Interviewer: The target is a Roadblock/LAMTOR2 domain-containing protein from Candidatus Nitrosotenuis uzonensis: MTSMSITSSEVESQMAQIGIMTLTIINKRGRVIDSFGEGKMSISKEKKEMLFIQTALQCSMQDEQDDDFGKMQFLLTKRDKSKFVCKQISKDRIVVAIATNLSDDIAVIQYVENLKKIYDQAYSGVNT

The starting design is a 63-residue minibinder: SIDREQVASYERFFREWAEEIQEDPGAYSREDKRVLYYVVKYYAERFGSPELREIAEEAKALL

Predicted complex (target, then binder):
Amino acid sequence: MTSMSITSSEVESQMAQIGIMTLTIINKRGRVIDSFGEGKMSISKEKKEMLFIQTALQCSMQDEQDDDFGKMQFLLTKRDKSKFVCKQISKDRIVVAIATNLSDDIAVIQYVENLKKIYDQAYSGVNT
Amino acid sequence: SIDREQVASYERFFREWAEEIQEDPGAYSREDKRVLYYVVKYYAERFGSPELREIAEEAKALL
Repeated sequence: MTSMSITSSEVESQMAQIGIMTLTIINKRGRVIDSFGEGKMSISKEKKEMLFIQTALQCSMQDEQDDDFGKMQFLLTKRDKSKFVCKQISKDRIVVAIATNLSDDIAVIQYVENLKKIYDQAYSGVNT
Repeated sequence: SIDREQVASYERFFREWAEEIQEDPGAYSREDKRVLYYVVKYYAERFGSPELREIAEEAKALL
């Protein structure tokens, strides 16, 4: 099995083990590129669109601070019902994980950080 | 001020996005154009920004 053979089913199984409800890859404008998971959030399509654009906006605003504070590695927002972890994995790709409030913070962050490897392997433009 | 700097960040983000679509409209779906319009309009009203209002009108024209 090659690392490029990761399937949607395998991603969803890993998410369930950690407590991640949805995993979304958006571009730099907040438009959805890929989505994984059951998608059990009970919010409208328009609210999801606004959420992801606001996430891309946050990242864009944080990029403006890089010269003073270094490059942002991830954002964690903890709420009483859920937690959001987002990370820029390339210039034009952001991963957004939404997890239950009972999930382990570090496990969610580590999974999101490891997704760059999985994503790069799946979409590599450079043959080994 | 701090508020003006934050509004300026929104203006740059949406201006750049609108310009990307204007430069190559065929690369973007009607849904992308509609989302840009509605989101920019929301922030134009929220901030009272003339620049965001202009971007919203440009986005509306792309629909």

How does it sit on the target?

Designer: All structures and effects on binding here are computed, with nothing measured in an assay. The binder uses two helices. On the first, Tyr10, Phe13, Phe14 and Trp17 cover a nonpolar patch that includes the target's Ile53, Leu57 and Met61. Binder Ser9 and Arg12 engage target Glu64, while binder Glu16 and Glu20 meet a basic target loop carrying Lys28, Arg29 and Arg31. On the second helix, Asp32 and Val35 contact target Arg31, and Val39, Tyr42 and Tyr43 gather around target Met50.

Interviewer: With that as the parent sequence, what does E20I do?

Designer: The mutant is predicted to bind worse. Binder Glu20 forms salt bridges with target Lys28 and Arg29, whereas the uncharged isoleucine only grazes Arg29. Binder Glu16 also loses its bridge to Arg29, and binder Phe14 its contact with target Leu57.

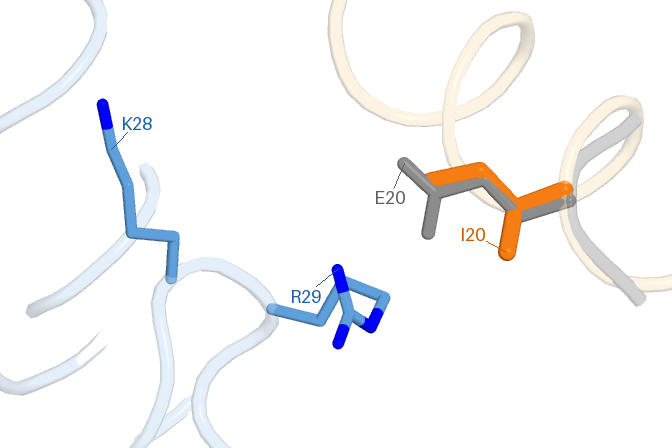
E20I is shown beside target Lys28 and Arg29, with the old side chain gray, the new one orange and target residues blue. In every panel, a dashed line is a polar contact in that particular model; the discussion ignores those that don't recur across predictions.

Interviewer: What about R12K, on the same helix?

Designer: It scores about level with the parent sequence, so Arg12 stays. The arginine pairs with target Glu64, while lysine finds no lasting partner, and binder Phe14 again leaves target Leu57. Neither contact appears essential.

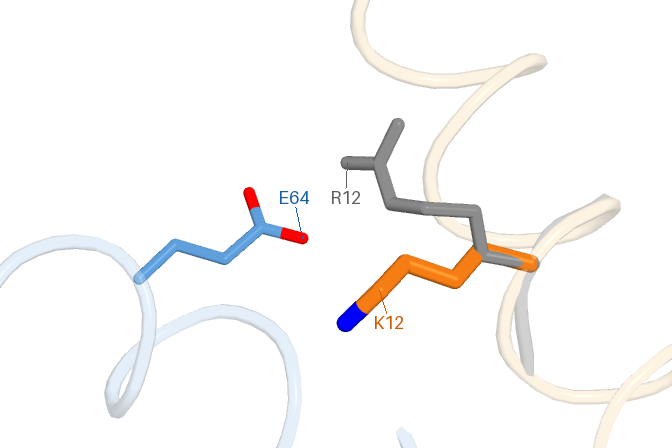
R12K is shown with target Glu64.

Interviewer: How does E20D fare?

Designer: The modelled interaction gets weaker. Aspartate keeps the salt bridge to target Arg29 but loses the one to Lys28, and binder Phe14 parts from target Leu57. Aspartate has the same charge as glutamate and is one carbon shorter, which suggests that reach matters here.

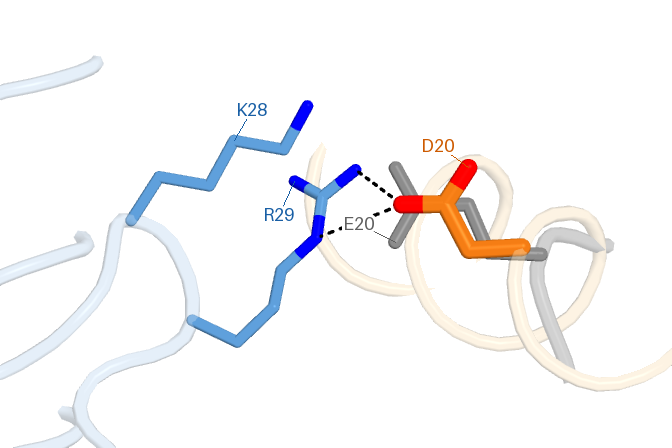
E20D appears beside target Lys28 and Arg29.

Interviewer: And E20Y?

Designer: That mutant scores far below the parent sequence. Tyrosine rests against target Arg29, but the glutamate's salt bridges are gone, as are the links from binder Glu16 to Arg29 and binder Phe14 to target Leu57. A ring against arginine seems a poor substitute for charge pairing at this spot.

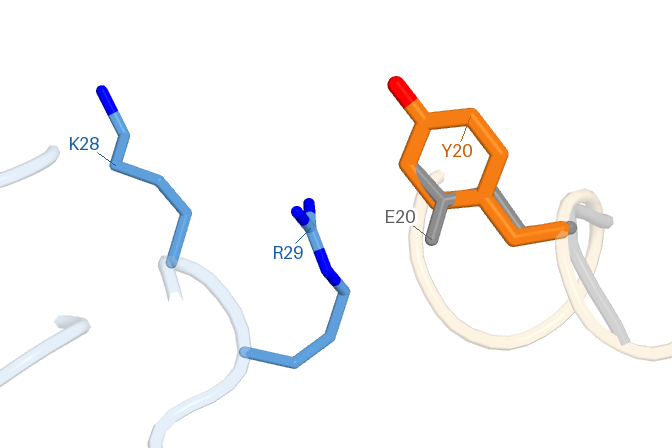
E20Y is drawn with target Lys28 and Arg29.

Interviewer: What happens with W17E?

Designer: It is much less likely to bind, by the model. Binder Trp17, on the first helix, lies against target Arg29, Arg31 and Ile53. Glutamate still touches Arg29 and forms a salt bridge with Arg31, but loses Ile53. The broad indole ring probably joins the basic loop to the nonpolar patch in a way a small charged group cannot.

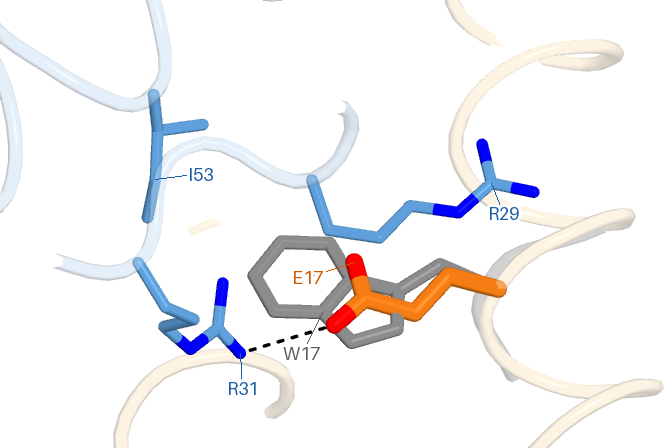
W17E is shown among target Arg29, Arg31 and Ile53.

Interviewer: And F13M, one helical turn away?

Designer: Predicted binding is far worse. Binder Phe13 nestles among target Arg29, Ala56, Leu57 and Ser60. With methionine, the binder cannot be placed reliably, so there are no new contacts to interpret. A flexible chain may fill this site less well than a flat, rigid ring, even though both are nonpolar.

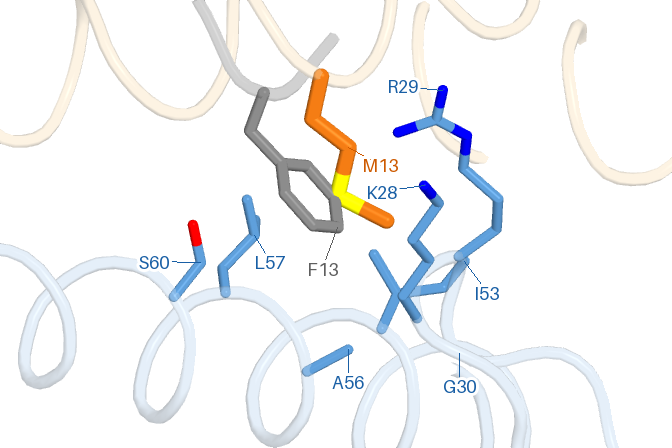
F13M is shown with target residues including Arg29, Ala56, Leu57 and Ser60.

Interviewer: What does E20K do?

Designer: The modelled interaction becomes much weaker. Lysine holds no steady contact where glutamate bridges target Lys28 and Arg29. Binder Glu16 and Phe14 also lose target Arg29 and Leu57, respectively. Repulsion from the basic loop may contribute, but neutral tyrosine also does very poorly, so the shared explanation is probably the loss of a well-placed acid.

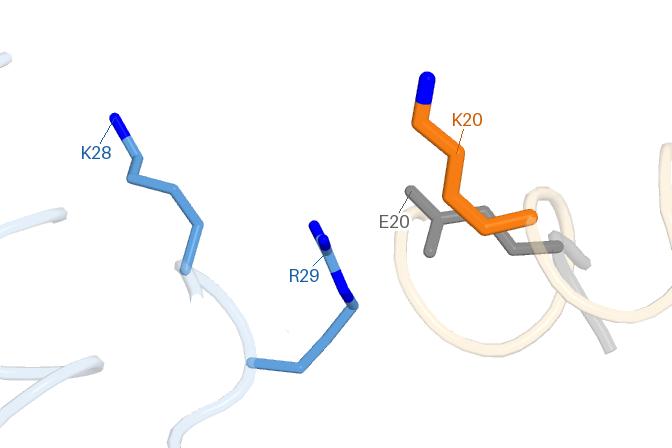
E20K appears with target Lys28 and Arg29.

Interviewer: How about reversing a charge with R12E?

Designer: This mutant scores below the parent sequence. The salt bridge to target Glu64 gives way to a close approach between negative charges. Since lysine loses that bridge at no clear cost, repulsion is the likelier cause.

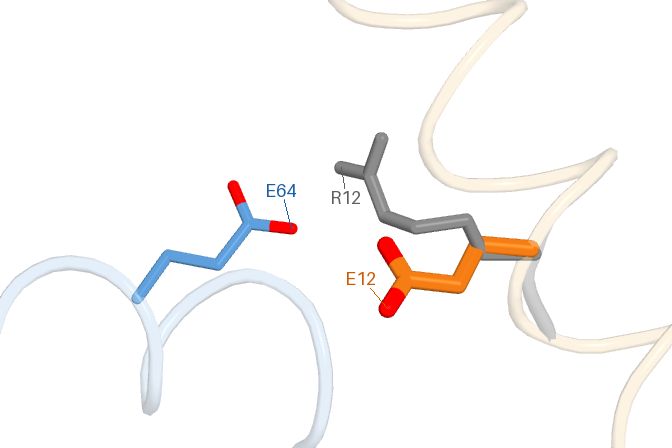
R12E is drawn beside target Glu64.

Interviewer: What comes of Y10H?

Designer: Predicted binding is essentially unchanged. On the binder's first helix, histidine leans on target Leu57 and Met61 just as tyrosine does, so a smaller, more polar ring seems adequate. The parent sequence is still the starting design.

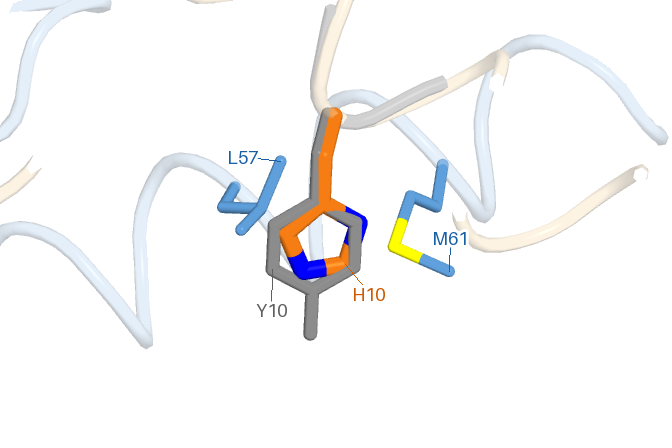
Y10H is shown against target Leu57 and Met61.

Interviewer: What about Y38R, on the second helix?

Designer: The mutant is predicted to bind better. Binder Tyr38 has no stable contact with the target, whereas arginine lies along target Glu46 and forms a salt bridge with Glu49. Its long, positive side chain seems to suit an acidic patch that tyrosine leaves unused. Y38R is carried forward into the parent sequence.

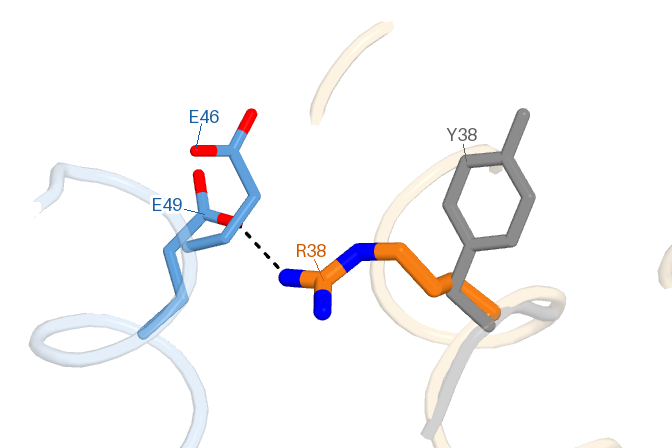
Y38R appears with target Glu46 and Glu49.

Interviewer: On that background, what does D32E do?

Designer: It weakens the modelled interaction. Binder Asp32 forms a salt bridge with target Arg31, and glutamate touches that arginine without making the bridge. Binder Glu16 also loses target Arg29, and binder Arg38 loses target Glu46. The extra carbon probably puts the acid out of position, the reverse of the length preference at binder position 20.

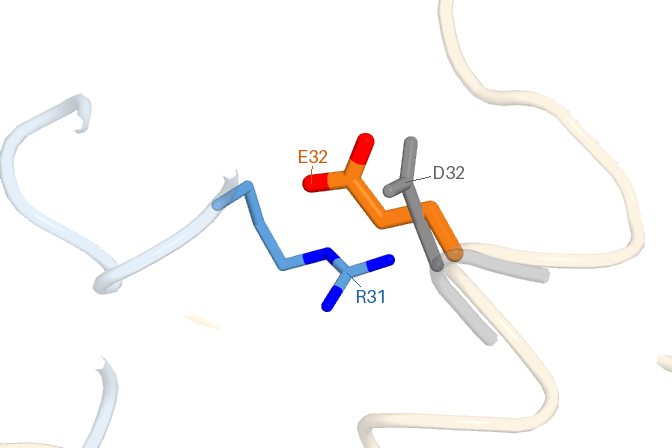
D32E is shown beside target Arg31.

Interviewer: And V35A?

Designer: It scores above the parent sequence. Valine, on the binder's second helix, touches target Arg31, while alanine touches both Arg31 and Glu49. Binder Glu31 no longer sits close to the like-charged target Glu49, though binder Tyr43 gives up its contact with target Met50. The smaller side chain may let the helix settle with less repulsion. The parent sequence now carries both Y38R and V35A.

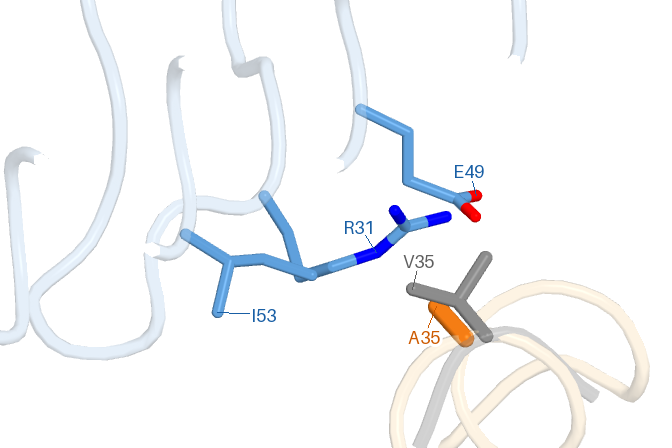
V35A is drawn with target Arg31, Glu49 and Ile53.

Interviewer: How does R38K compare?

Designer: It is about as likely to bind, by the model. Arginine and lysine each form a salt bridge with target Glu49, which suggests that a positive charge on a long side chain is what counts. The binder keeps Arg38.

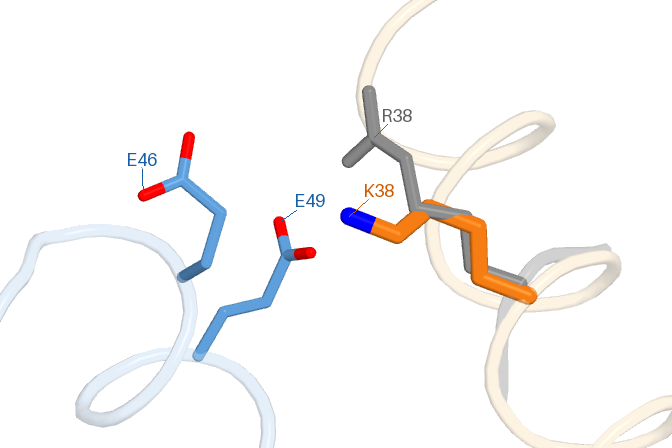
R38K is shown with target Glu46 and Glu49.

Interviewer: What does adding a hydroxyl with F13Y do?

Designer: The mutant is predicted to bind worse. Tyrosine keeps the ring's contacts with target Arg29, Ala56, Leu57 and Ser60, and adds a hydrogen bond to the backbone of target Lys28. The contacts alone do not explain the result. Perhaps taking the hydroxyl out of water costs more than the bond returns.

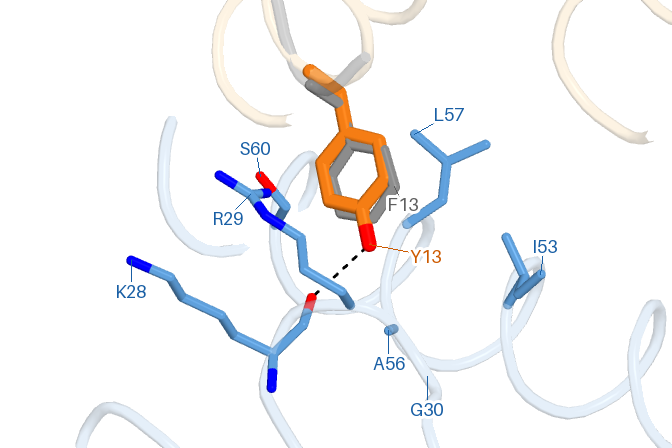
F13Y appears among target residues including Lys28, Arg29, Ala56, Leu57 and Ser60.

Interviewer: And S9K, on the first helix?

Designer: Binding becomes less likely, by the model. Binder Ser9 touches target Met61 and hydrogen-bonds to Glu64. Lysine lies against both and forms a salt bridge with Glu64, so the contacts offer no obvious reason. Holding a long, flexible chain in place may carry a cost that serine avoids.

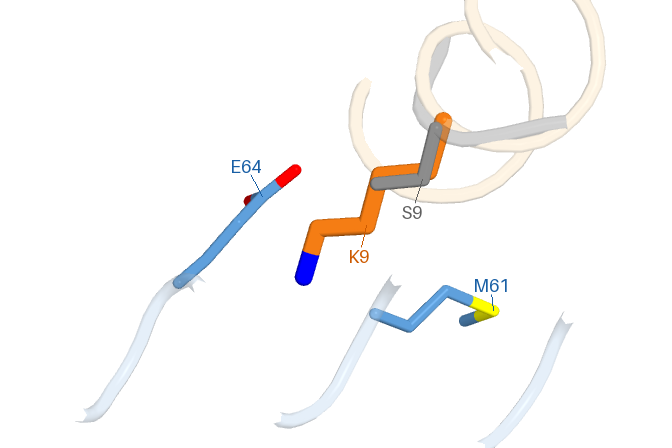
S9K is drawn beside target Met61 and Glu64.

Interviewer: What happens with I2A?

Designer: It scores much the same as the parent sequence and is not kept. Position 2 lies in a loop at the start of the binder, where neither isoleucine nor alanine makes lasting contact with the target.

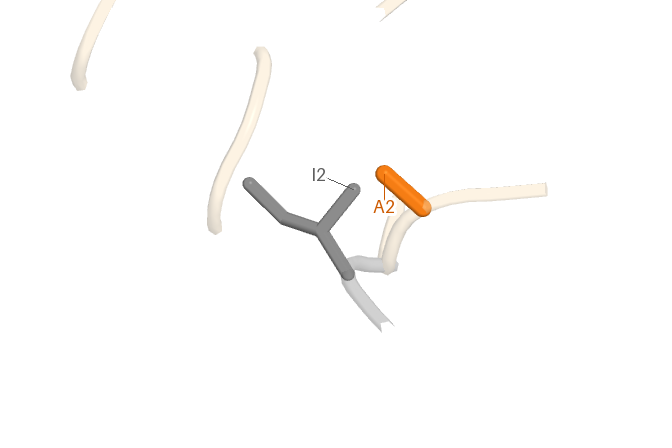
I2A is shown with no target residue close enough to draw.

Interviewer: Which design comes out best overall?

Designer: The one carrying Y38R and V35A, which is predicted to bind better than the starting design and has a confidently modelled interface: SIDREQVASYERFFREWAEEIQEDPGAYSREDKRALYRVVKYYAERFGSPELREIAEEAKALL

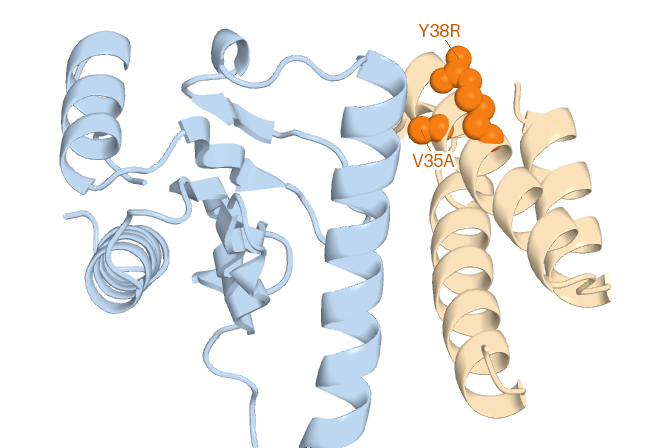
The whole complex is shown with the target pale blue, the binder pale orange and the side chains from Y38R and V35A as orange spheres.

Interviewer: So what does this target want from a binder?

Designer: The predictions favor an aromatic core of binder Phe13 and Trp17, spanning the target's basic loop and the nonpolar surface around its Ile53 and Leu57. Beside that core they favor acids of the proper length: binder Glu20 for target Lys28 and Arg29, and binder Asp32 for target Arg31. On the second helix, they prefer a small alanine at 35 and arginine or lysine at 38, facing target Glu49. Binder position 10 accepts tyrosine or histidine, and position 12 either arginine or lysine. Binder Val39, Tyr42 and Tyr43 complete the interface around target Met50, Ile53 and Gln54, though no edit tests them.

The predictions argue against replacing binder Glu20, lengthening Asp32, trading Trp17 for an acid, putting methionine or tyrosine at 13, or placing an acid at 12 opposite target Glu64. They also prefer serine to lysine at binder position 9. As W17E, F13Y and S9K show, a new salt bridge or hydrogen bond does not by itself mean stronger predicted binding.